The binder, a nanobody, covers a short helix near the C-terminal end of branched-chain-amino-acid aminotransferase-like protein 2, along with nearby loops and part of a helix near the N-terminus. This surface mixes nonpolar side chains with several arginines.

Target sequence: MPALDPALYRDGVRLHLCGTRLAGQPQLAGIKHLNRLEQVLARAEWNDPAIAEGLLCDMHGNAVSATAANLFAVIDGVPVTPALERCGVAGVLRAELLEAFPRVAVRDLPLAECLAASELFLSSGVRGILPVQAVGDRVFVPGPVTRAMQAHWRGLGFPTEQA

Starting nanobody: QVKLQESGGGLVQPGESLTLSCAVSVRLLNIIVMGWYRQAPGKQREMVASIESTGYLMYLDSVKGRFTVSRDNTKNTVKLQMNSLKPEDTAIYYCNAVPPTLSLLLVYWGQGTQVTVSS

The predicted pose of the binder on its target:
């Protein structure tokens, strides 16, 4: 897998806000391959190489995840990650963060609330923790919660980031 | 509960140096990441430098090579050495800490210290 530009861990990635919506399949939750058509359609929505992933919503307008990563938003100083009982794929790094930080809220996250967050970041076991600097035209600044999550993951011995 | 106190700001000429210091009311060993952020008038607050409990460092690209962040666990202080200061470094500088005490992941900020580099 090609390494990401190290500056993305400092400055954050840009996301496309996808029009493709995730359908609820609770009996199939956690089976990665069943979301391939939605992922293919979502990925086809952009071809700008400066955009790292797409932000995906469910049929009710809640943010769920990025195309290949879990999503966290910091709201009133509290990290929130979308509930994945109906759709989405729960990654291993997300599980680690929930275990280490039981105050992370797991709930539905309306898109408007997500876009109003003070910080957004993505998690995946492959790439670690990436701040989000933009979703479409909405700009975010990487902040201290994202830095703490990056520091936690690095402290477990998974150095997927550079200085 | 956690208190952060910045010091060392002031007015300087371009090319001069300043050392900012941040006194922390709890042991630094209990803090995941500490850092310095700055905010100029009309701009968003931005990270200048951070230092993790492991010693890992991160710097804003425009200050790399000029600024150095360090911590002294025995004195419970975090410092920012600022060399070759430029007018664009003018801002309020804030110390920041995120201690995972009791897994609460709370974010603490100091009151800020003004750095002004005359033009």
């Amino acid at each position: 897998m090609p390494a990401l530009d190290p500056a993305l861990y400092r400055d954050g990635v840009r996301l496309h806000l996808c029009g493709t919506r995730l359908a609820g399949q609770p009996q199939l939750a956690g089976i990665k391959h069943l979301n391939r058509l939605e992922q293919v359609l979502a990925r086809a929505e952009w071809n700008d190489p400066a955009i790292a992933e797409g932000l995906l919503c469910d049929m009710h307008g809640n943010a769920v995840s990025a195309t290949a990563a879990n999503l966290f938003a910091v709201i009133d100083g509290v990290p929130v990650t979308p509930a994945l009982e109906r759709c989405g794929v729960a990654g291993v790094l997300r599980a680690e963060l929930l275990e280490a930080f039981p105050r992370v809220a797991v709930r539905d996250l309306p898109l408007a609330e997500c876009l109003a967050a003070s910080e957004l970041f993505l998690s995946s076991g492959v790439r670690g923790i990436l701040p989000v600097q933009a979703v479409g035209d909405r700009v975010f600044v990487p902040g201290p919660v994202t830095r703490a999550m990056q520091a936690h993951w690095r402290g477990l011995g998974f150095p997927t980031e550079q200085a | 509960q956690v208190k952060l106190q910045e010091s060392g700001g002031g007015l300087v000429q371009p090319g001069e140096s300043l050392t900012l210091s941040c006194a922390v009311s709890v042991r630094l060993l209990n803090i995941i990441v500490m850092g310095w952020y700055r905010q100029a008038p009309g701009k968003q607050r931005e990270m200048v430098a951070s230092i993790e409990s492991t010693g890992y460092l991160m710097y804003l690209d425009s200050v790399k090579g000029r600024f150095t962040v360090s911590r002294d666990n025995t004195k419970n202080t975090v410092k920012l050495q600022m060399n070759s200061l430029k007018p664009e470094d003018t801002a309020i500088y804030y110390c920041n800490a995120v201690p995972p005490t009791l897994s609460l992941l709370l974010v603490y900020w100091g009151q800020g210290t003004q750095v002004t580099v005359s033009s």

Numbering runs sequentially along each chain, without an antibody scheme. All structures here are computed, and every effect on binding is a judgment from a model's assessment of the interface, not a measurement. Each variant is built on the parent, the best design up to that point. Residues belong to the binder unless assigned to the target.

Q: In CDR2, Y56 lies against target R154, and M58 against target R10 and R147. What does Y56F+M58P do?

A: Predicted affinity falls sharply, and the parent stays. The model cannot place this variant reliably. Proline may distort the strand while removing methionine's reach toward two arginines, though the lost tyrosine hydroxyl could also matter.

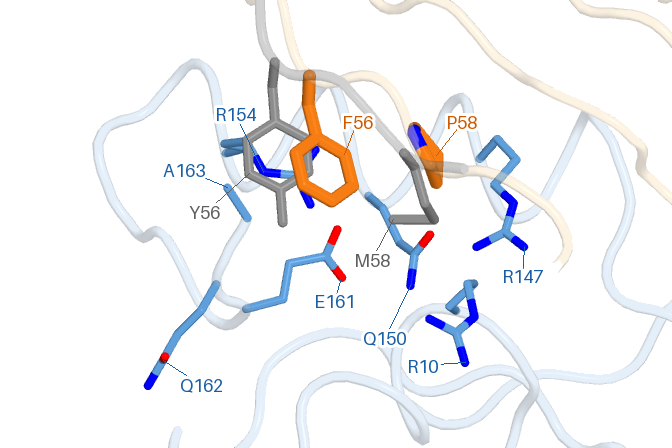
Y56F+M58P near target R10, R147 and R154, with old side chains gray, new ones orange and target residues blue. Each close-up shows one of several predicted models, with close polar atoms joined by dashes; the description keeps to bonds found in a majority of the models.

Q: L57 in CDR2 has no consistent target contact, while N96 in CDR3 rests on target P144. How does L57S+N96R fare?

A: It is expected to be a much weaker binder and is dropped. No dependable complex emerges. A long, charged arginine probably fits poorly beside the proline ring.

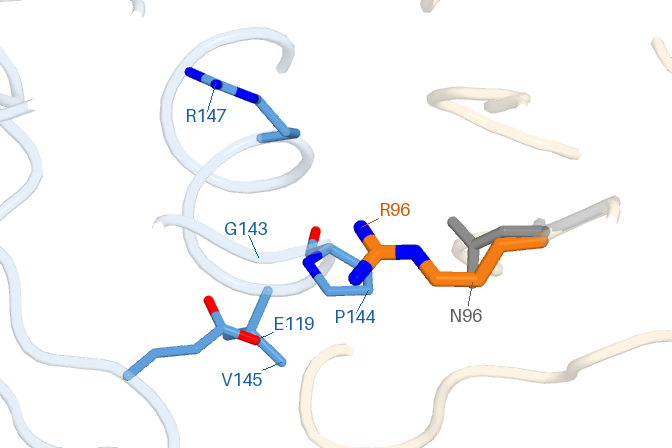
N96R near target P144, V145 and R147, overlaid on the parent's pose.

Q: Within CDR3, P100 makes no lasting contact and L104 leans on target R103. What comes of P100S+L104G?

A: Predicted affinity rises, and this becomes the parent. S100 still has no partner, and G104 only grazes target R103. The contacts do not explain the gain; a more flexible loop may settle more easily.

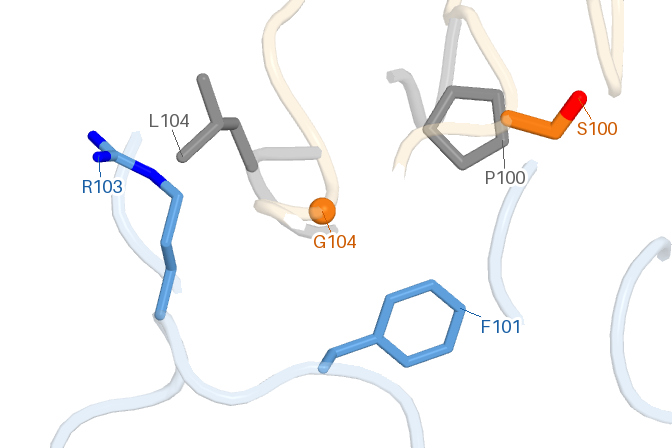
L104G and P100S with target F101 and R103.

Q: Y56 lies on target R154, L102 brushes target A100 and P102, and G104 grazes target R103. What about Y56D+L102V+G104N?

A: The variant comes out far behind in the prediction and is set aside. Yet D56 forms a salt bridge with target R154 and N104 settles against target R103, while V102 loses touch. An exposed ion pair may be poor compensation for tyrosine's broad ring, although none of the three mutations is isolated.

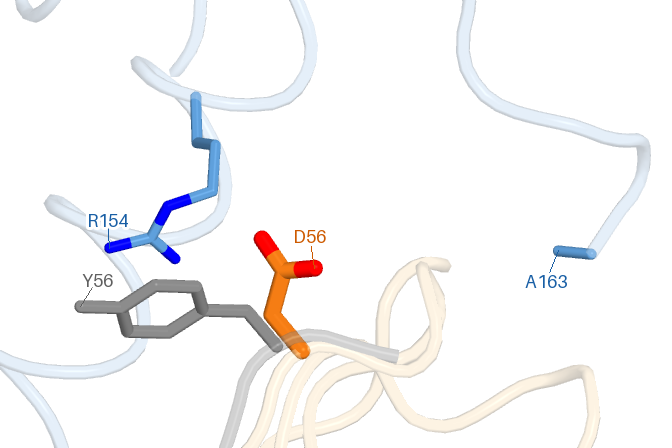
Y56D with target R154 and A163.

Q: In CDR2, E52 contacts target A151 and forms a salt bridge with target R154, while T54 skims target G155. What follows from E52M+T54S?

A: Predicted affinity is far lower, so the parent stands. The binder's placement becomes uncertain. Methionine has similar reach to glutamate but no charge, making the lost salt bridge a likely cause.

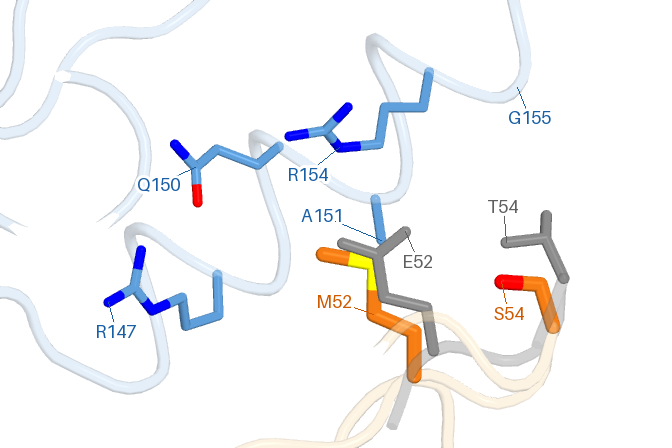
E52M+T54S near target A151, R154 and G155.

Q: E52 pairs with target R154, and L105 in CDR3 nestles against target P79, F101 and M149. How does E52S+L105V compare?

A: It scores far below the parent in the prediction and is discarded. Again there is no trustworthy binding arrangement. Serine cannot form the salt bridge and valine reaches less far into the nonpolar patch, so either could be responsible.

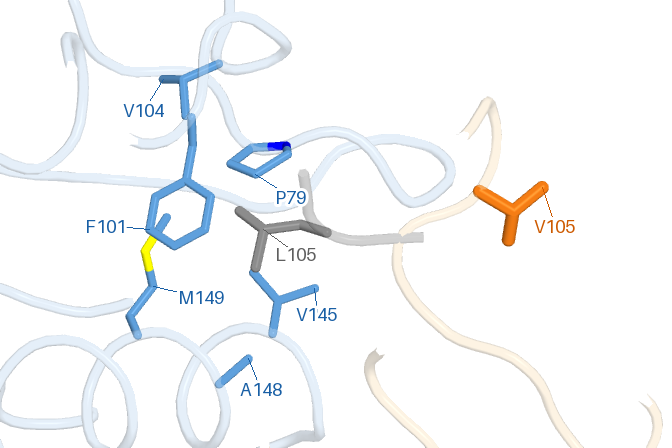
L105V near target P79, F101 and M149, overlaid on the parent's pose.

Q: I32 in CDR1 touches target A148, A151 and H152. In CDR3, P99 has no regular partner and L106 just reaches target R103. What does I32L+P99A+L106A bring?

A: This variant is expected to be a stronger binder and takes over as parent. L32 contacts target F101, A148 and H152, and neither alanine holds a contact. L105 also gains target A148, while N96 eases away from target P144. Leucine, branching farther from the backbone than isoleucine, may fit this patch better, but the CDR3 mutations could contribute too.

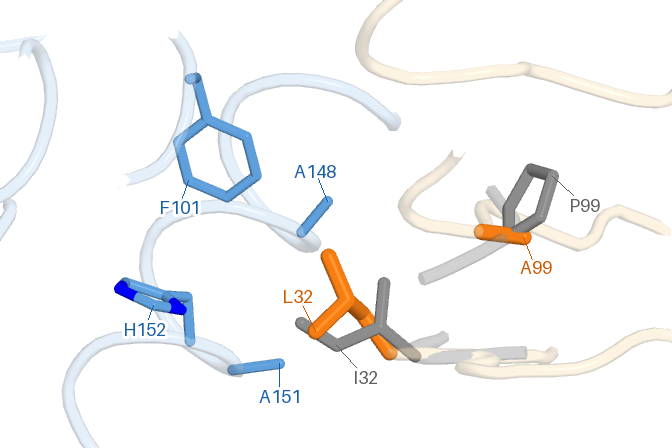
I32L and P99A with target F101, A148, A151 and H152.

Q: L32 and L105 both lie against target F101 and A148, also reaching target H152 and M149 respectively. What happens with L32V+L105V?

A: Predicted affinity falls steeply, and both leucines stay. V32 keeps only target A148, and V105 only target F101. S103 gains contact and a backbone hydrogen bond with target R103, apparently too little to offset the thinner nonpolar packing.

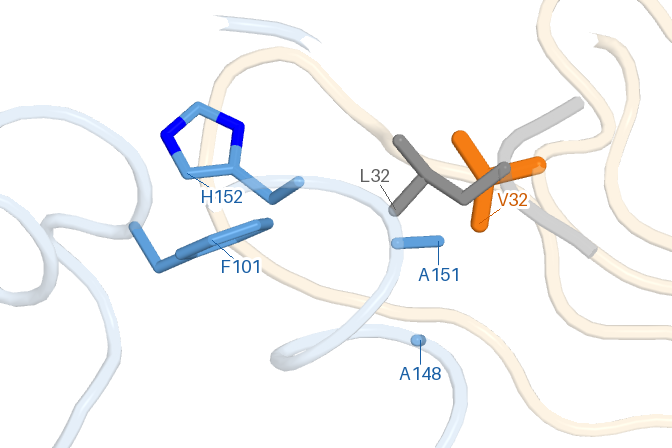
L32V with target F101, A148, A151 and H152.

Q: In CDR3, T101 has no stable contact and S103 lightly touches target R103. Where does T101R+S103G land?

A: It comes out ahead in the prediction and is the new parent. R101 finds no steady partner, but G103 makes a backbone-to-backbone hydrogen bond with target R103, to which L102 is now also hydrogen-bonded. Glycine may ease the loop into this pairing, though its effect cannot be separated from the arginine's.

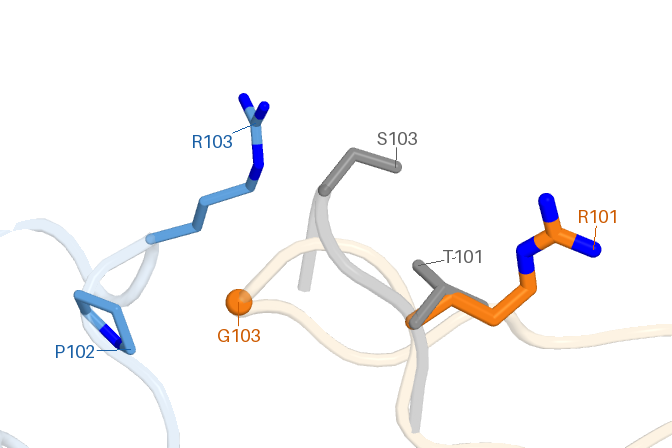
S103G and T101R with target P102 and R103, the earlier binder overlaid on the new pose.

Q: L102 and G103 each hydrogen-bond to target R103. What is the effect of L102F+G103F?

A: Predicted affinity is essentially unchanged, and the parent is retained. F102 loses its hydrogen bond, while F103 keeps the backbone pairing and adds contact with target P102 and R103. Gain and loss may cancel, and the pairing evidently does not require glycine.

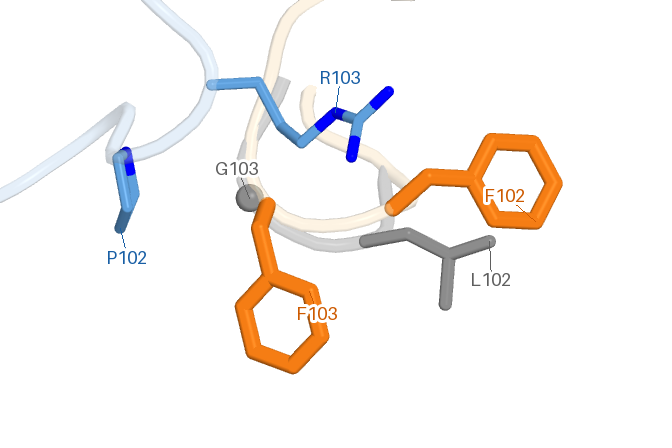
G103F and L102F with target P102 and R103.

Q: E52 contacts target A151 and bridges to target R154, and T54 brushes target R154 and G155. How does E52N+T54L do?

A: A much weaker binder is expected, so it is not kept. The model settles on no convincing complex. This is the third uncharged replacement of E52 to fare so poorly, which points to the salt bridge, although each came with another mutation.

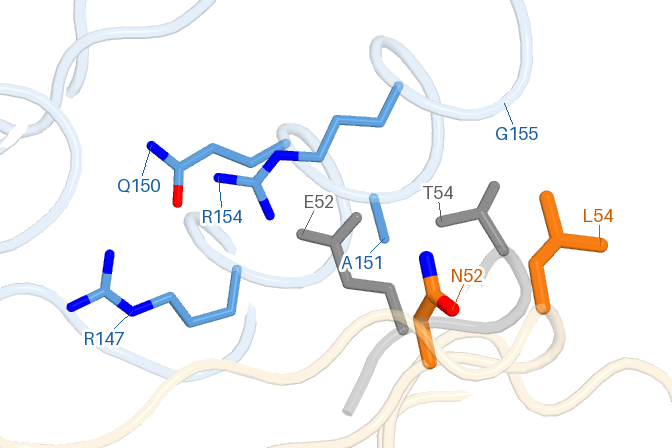
E52N+T54L near target A151, R154 and G155.

Q: V98 in CDR3 sits on target P144 and A148, and G103 pairs with the backbone of target R103. What does V98I+G103A change?

A: Predicted affinity is much lower, and the parent remains. I98 keeps both contacts, but A103 touches target P102 and loses the hydrogen bond. L32 also lets go of target H152, M47 of target R147, and V107 of target P144. Since position 103 accommodated phenylalanine, the likelier trouble is isoleucine's extra bulk nudging the binder off the helix.

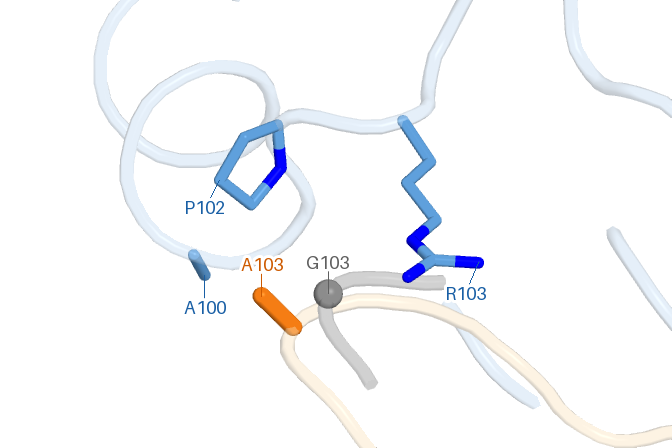
G103A with target A100, P102 and R103.

Q: L32 covers target F101, A148 and H152, N96 grazes target P144, and G104 skims target F101 and R103. What results from L32K+N96H+G104Y?

A: In the prediction it scores well below the parent, which stays. K32 keeps target A148 and hydrogen-bonds to target H152, but loses target F101. H96 remains marginal, and Y104 rests on target R103. Framework residues Y37 and M47 lose target P144 and R147, suggesting that the new side chains disturb the overall fit.

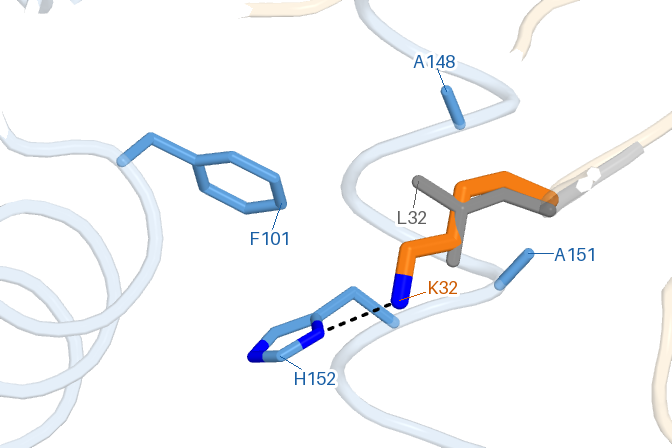
L32K with target F101, A148, A151 and H152.

Q: With L32 against target F101, A148 and H152, and N96 just touching target P144, how does L32F+N96R turn out?

A: It comes out far behind in the prediction and is abandoned. Its position on the target is unresolved, as with the earlier N96R variant. That makes arginine the main suspect and leaves phenylalanine's own effect unclear.

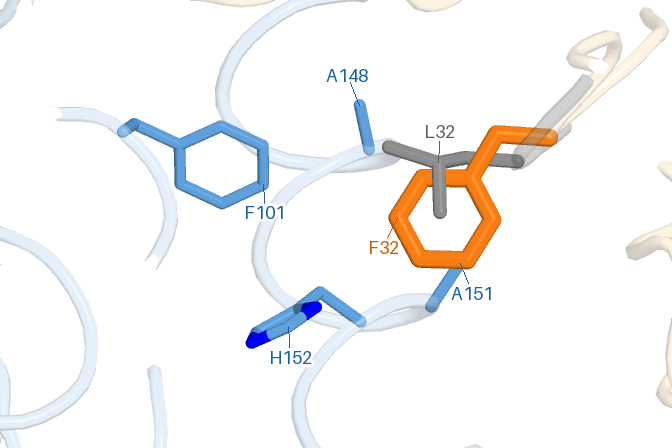
L32F near target F101, A148 and H152, overlaid on the parent's pose.

Q: L32 contacts target F101, A148 and H152, Y59 in CDR2 brushes target R10, and V98 meets target P144 and A148. What about L32V+Y59F+V98I?

A: Predicted affinity falls a long way, leaving the parent in place. V32 only skims target A148 and A151, while F59 and I98 keep the old contacts. K64 moves near target R10, bringing two positive charges together. L32V and V98I each appeared in an earlier losing variant, so poor fit against the helix is plausible.

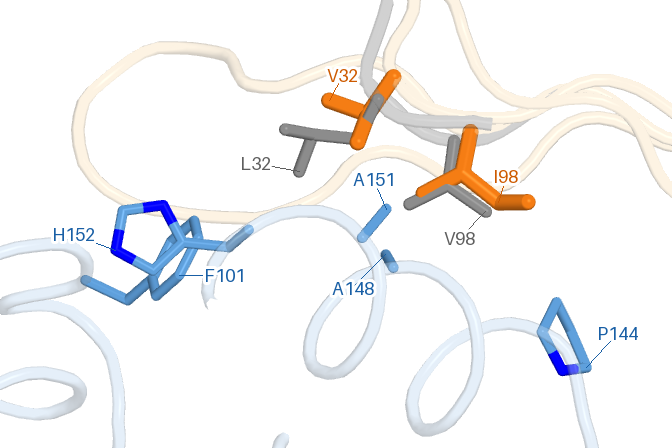
L32V and V98I with target F101, P144, A148, A151 and H152.

The best design overall is the parent that emerged from T101R+S103G. It carries I32L+P99A+P100S+T101R+S103G+L104G+L106A, has a confidently modelled interface, and is expected to be a much stronger binder than the start.

Final nanobody: QVKLQESGGGLVQPGESLTLSCAVSVRLLNILVMGWYRQAPGKQREMVASIESTGYLMYLDSVKGRFTVSRDNTKNTVKLQMNSLKPEDTAIYYCNAVASRLGGLAVYWGQGTQVTVSS

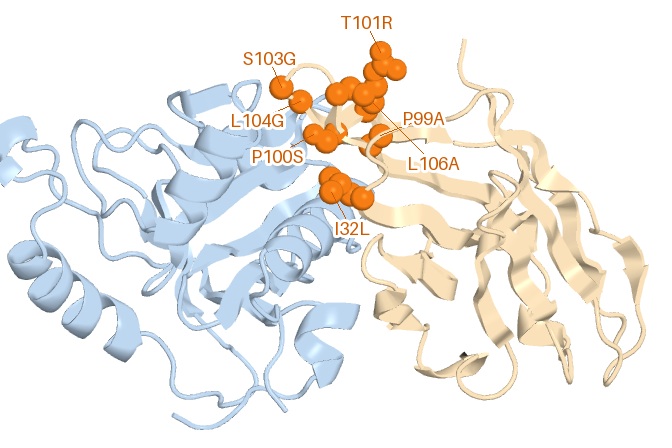
The final complex, with the target pale blue, the binder pale orange and side chains that differ from the start as orange spheres.

Q: What does this target want from a binder?

A: The predictions favor leucines at 32 and 105 on the nonpolar patch around target F101 and A148, and a compact valine at 98. Y37, V107 and W109 surround target P144, while V33, M47 and M58 lie along target R147. At target R154, they favor a negative charge from E52 and the ring of Y56, which also hydrogen-bonds to target E161. They also favor a CDR3 without prolines at 99 and 100, with glycine at 104 and backbone pairing between position 103 and target R103.

The changes to avoid are removing the charge at 52, shortening either leucine, enlarging 96 or 98, and putting proline at 58. All were tested in combinations, so these assignments are inferences. New polar contacts did not rescue predicted affinity when existing packing was lost.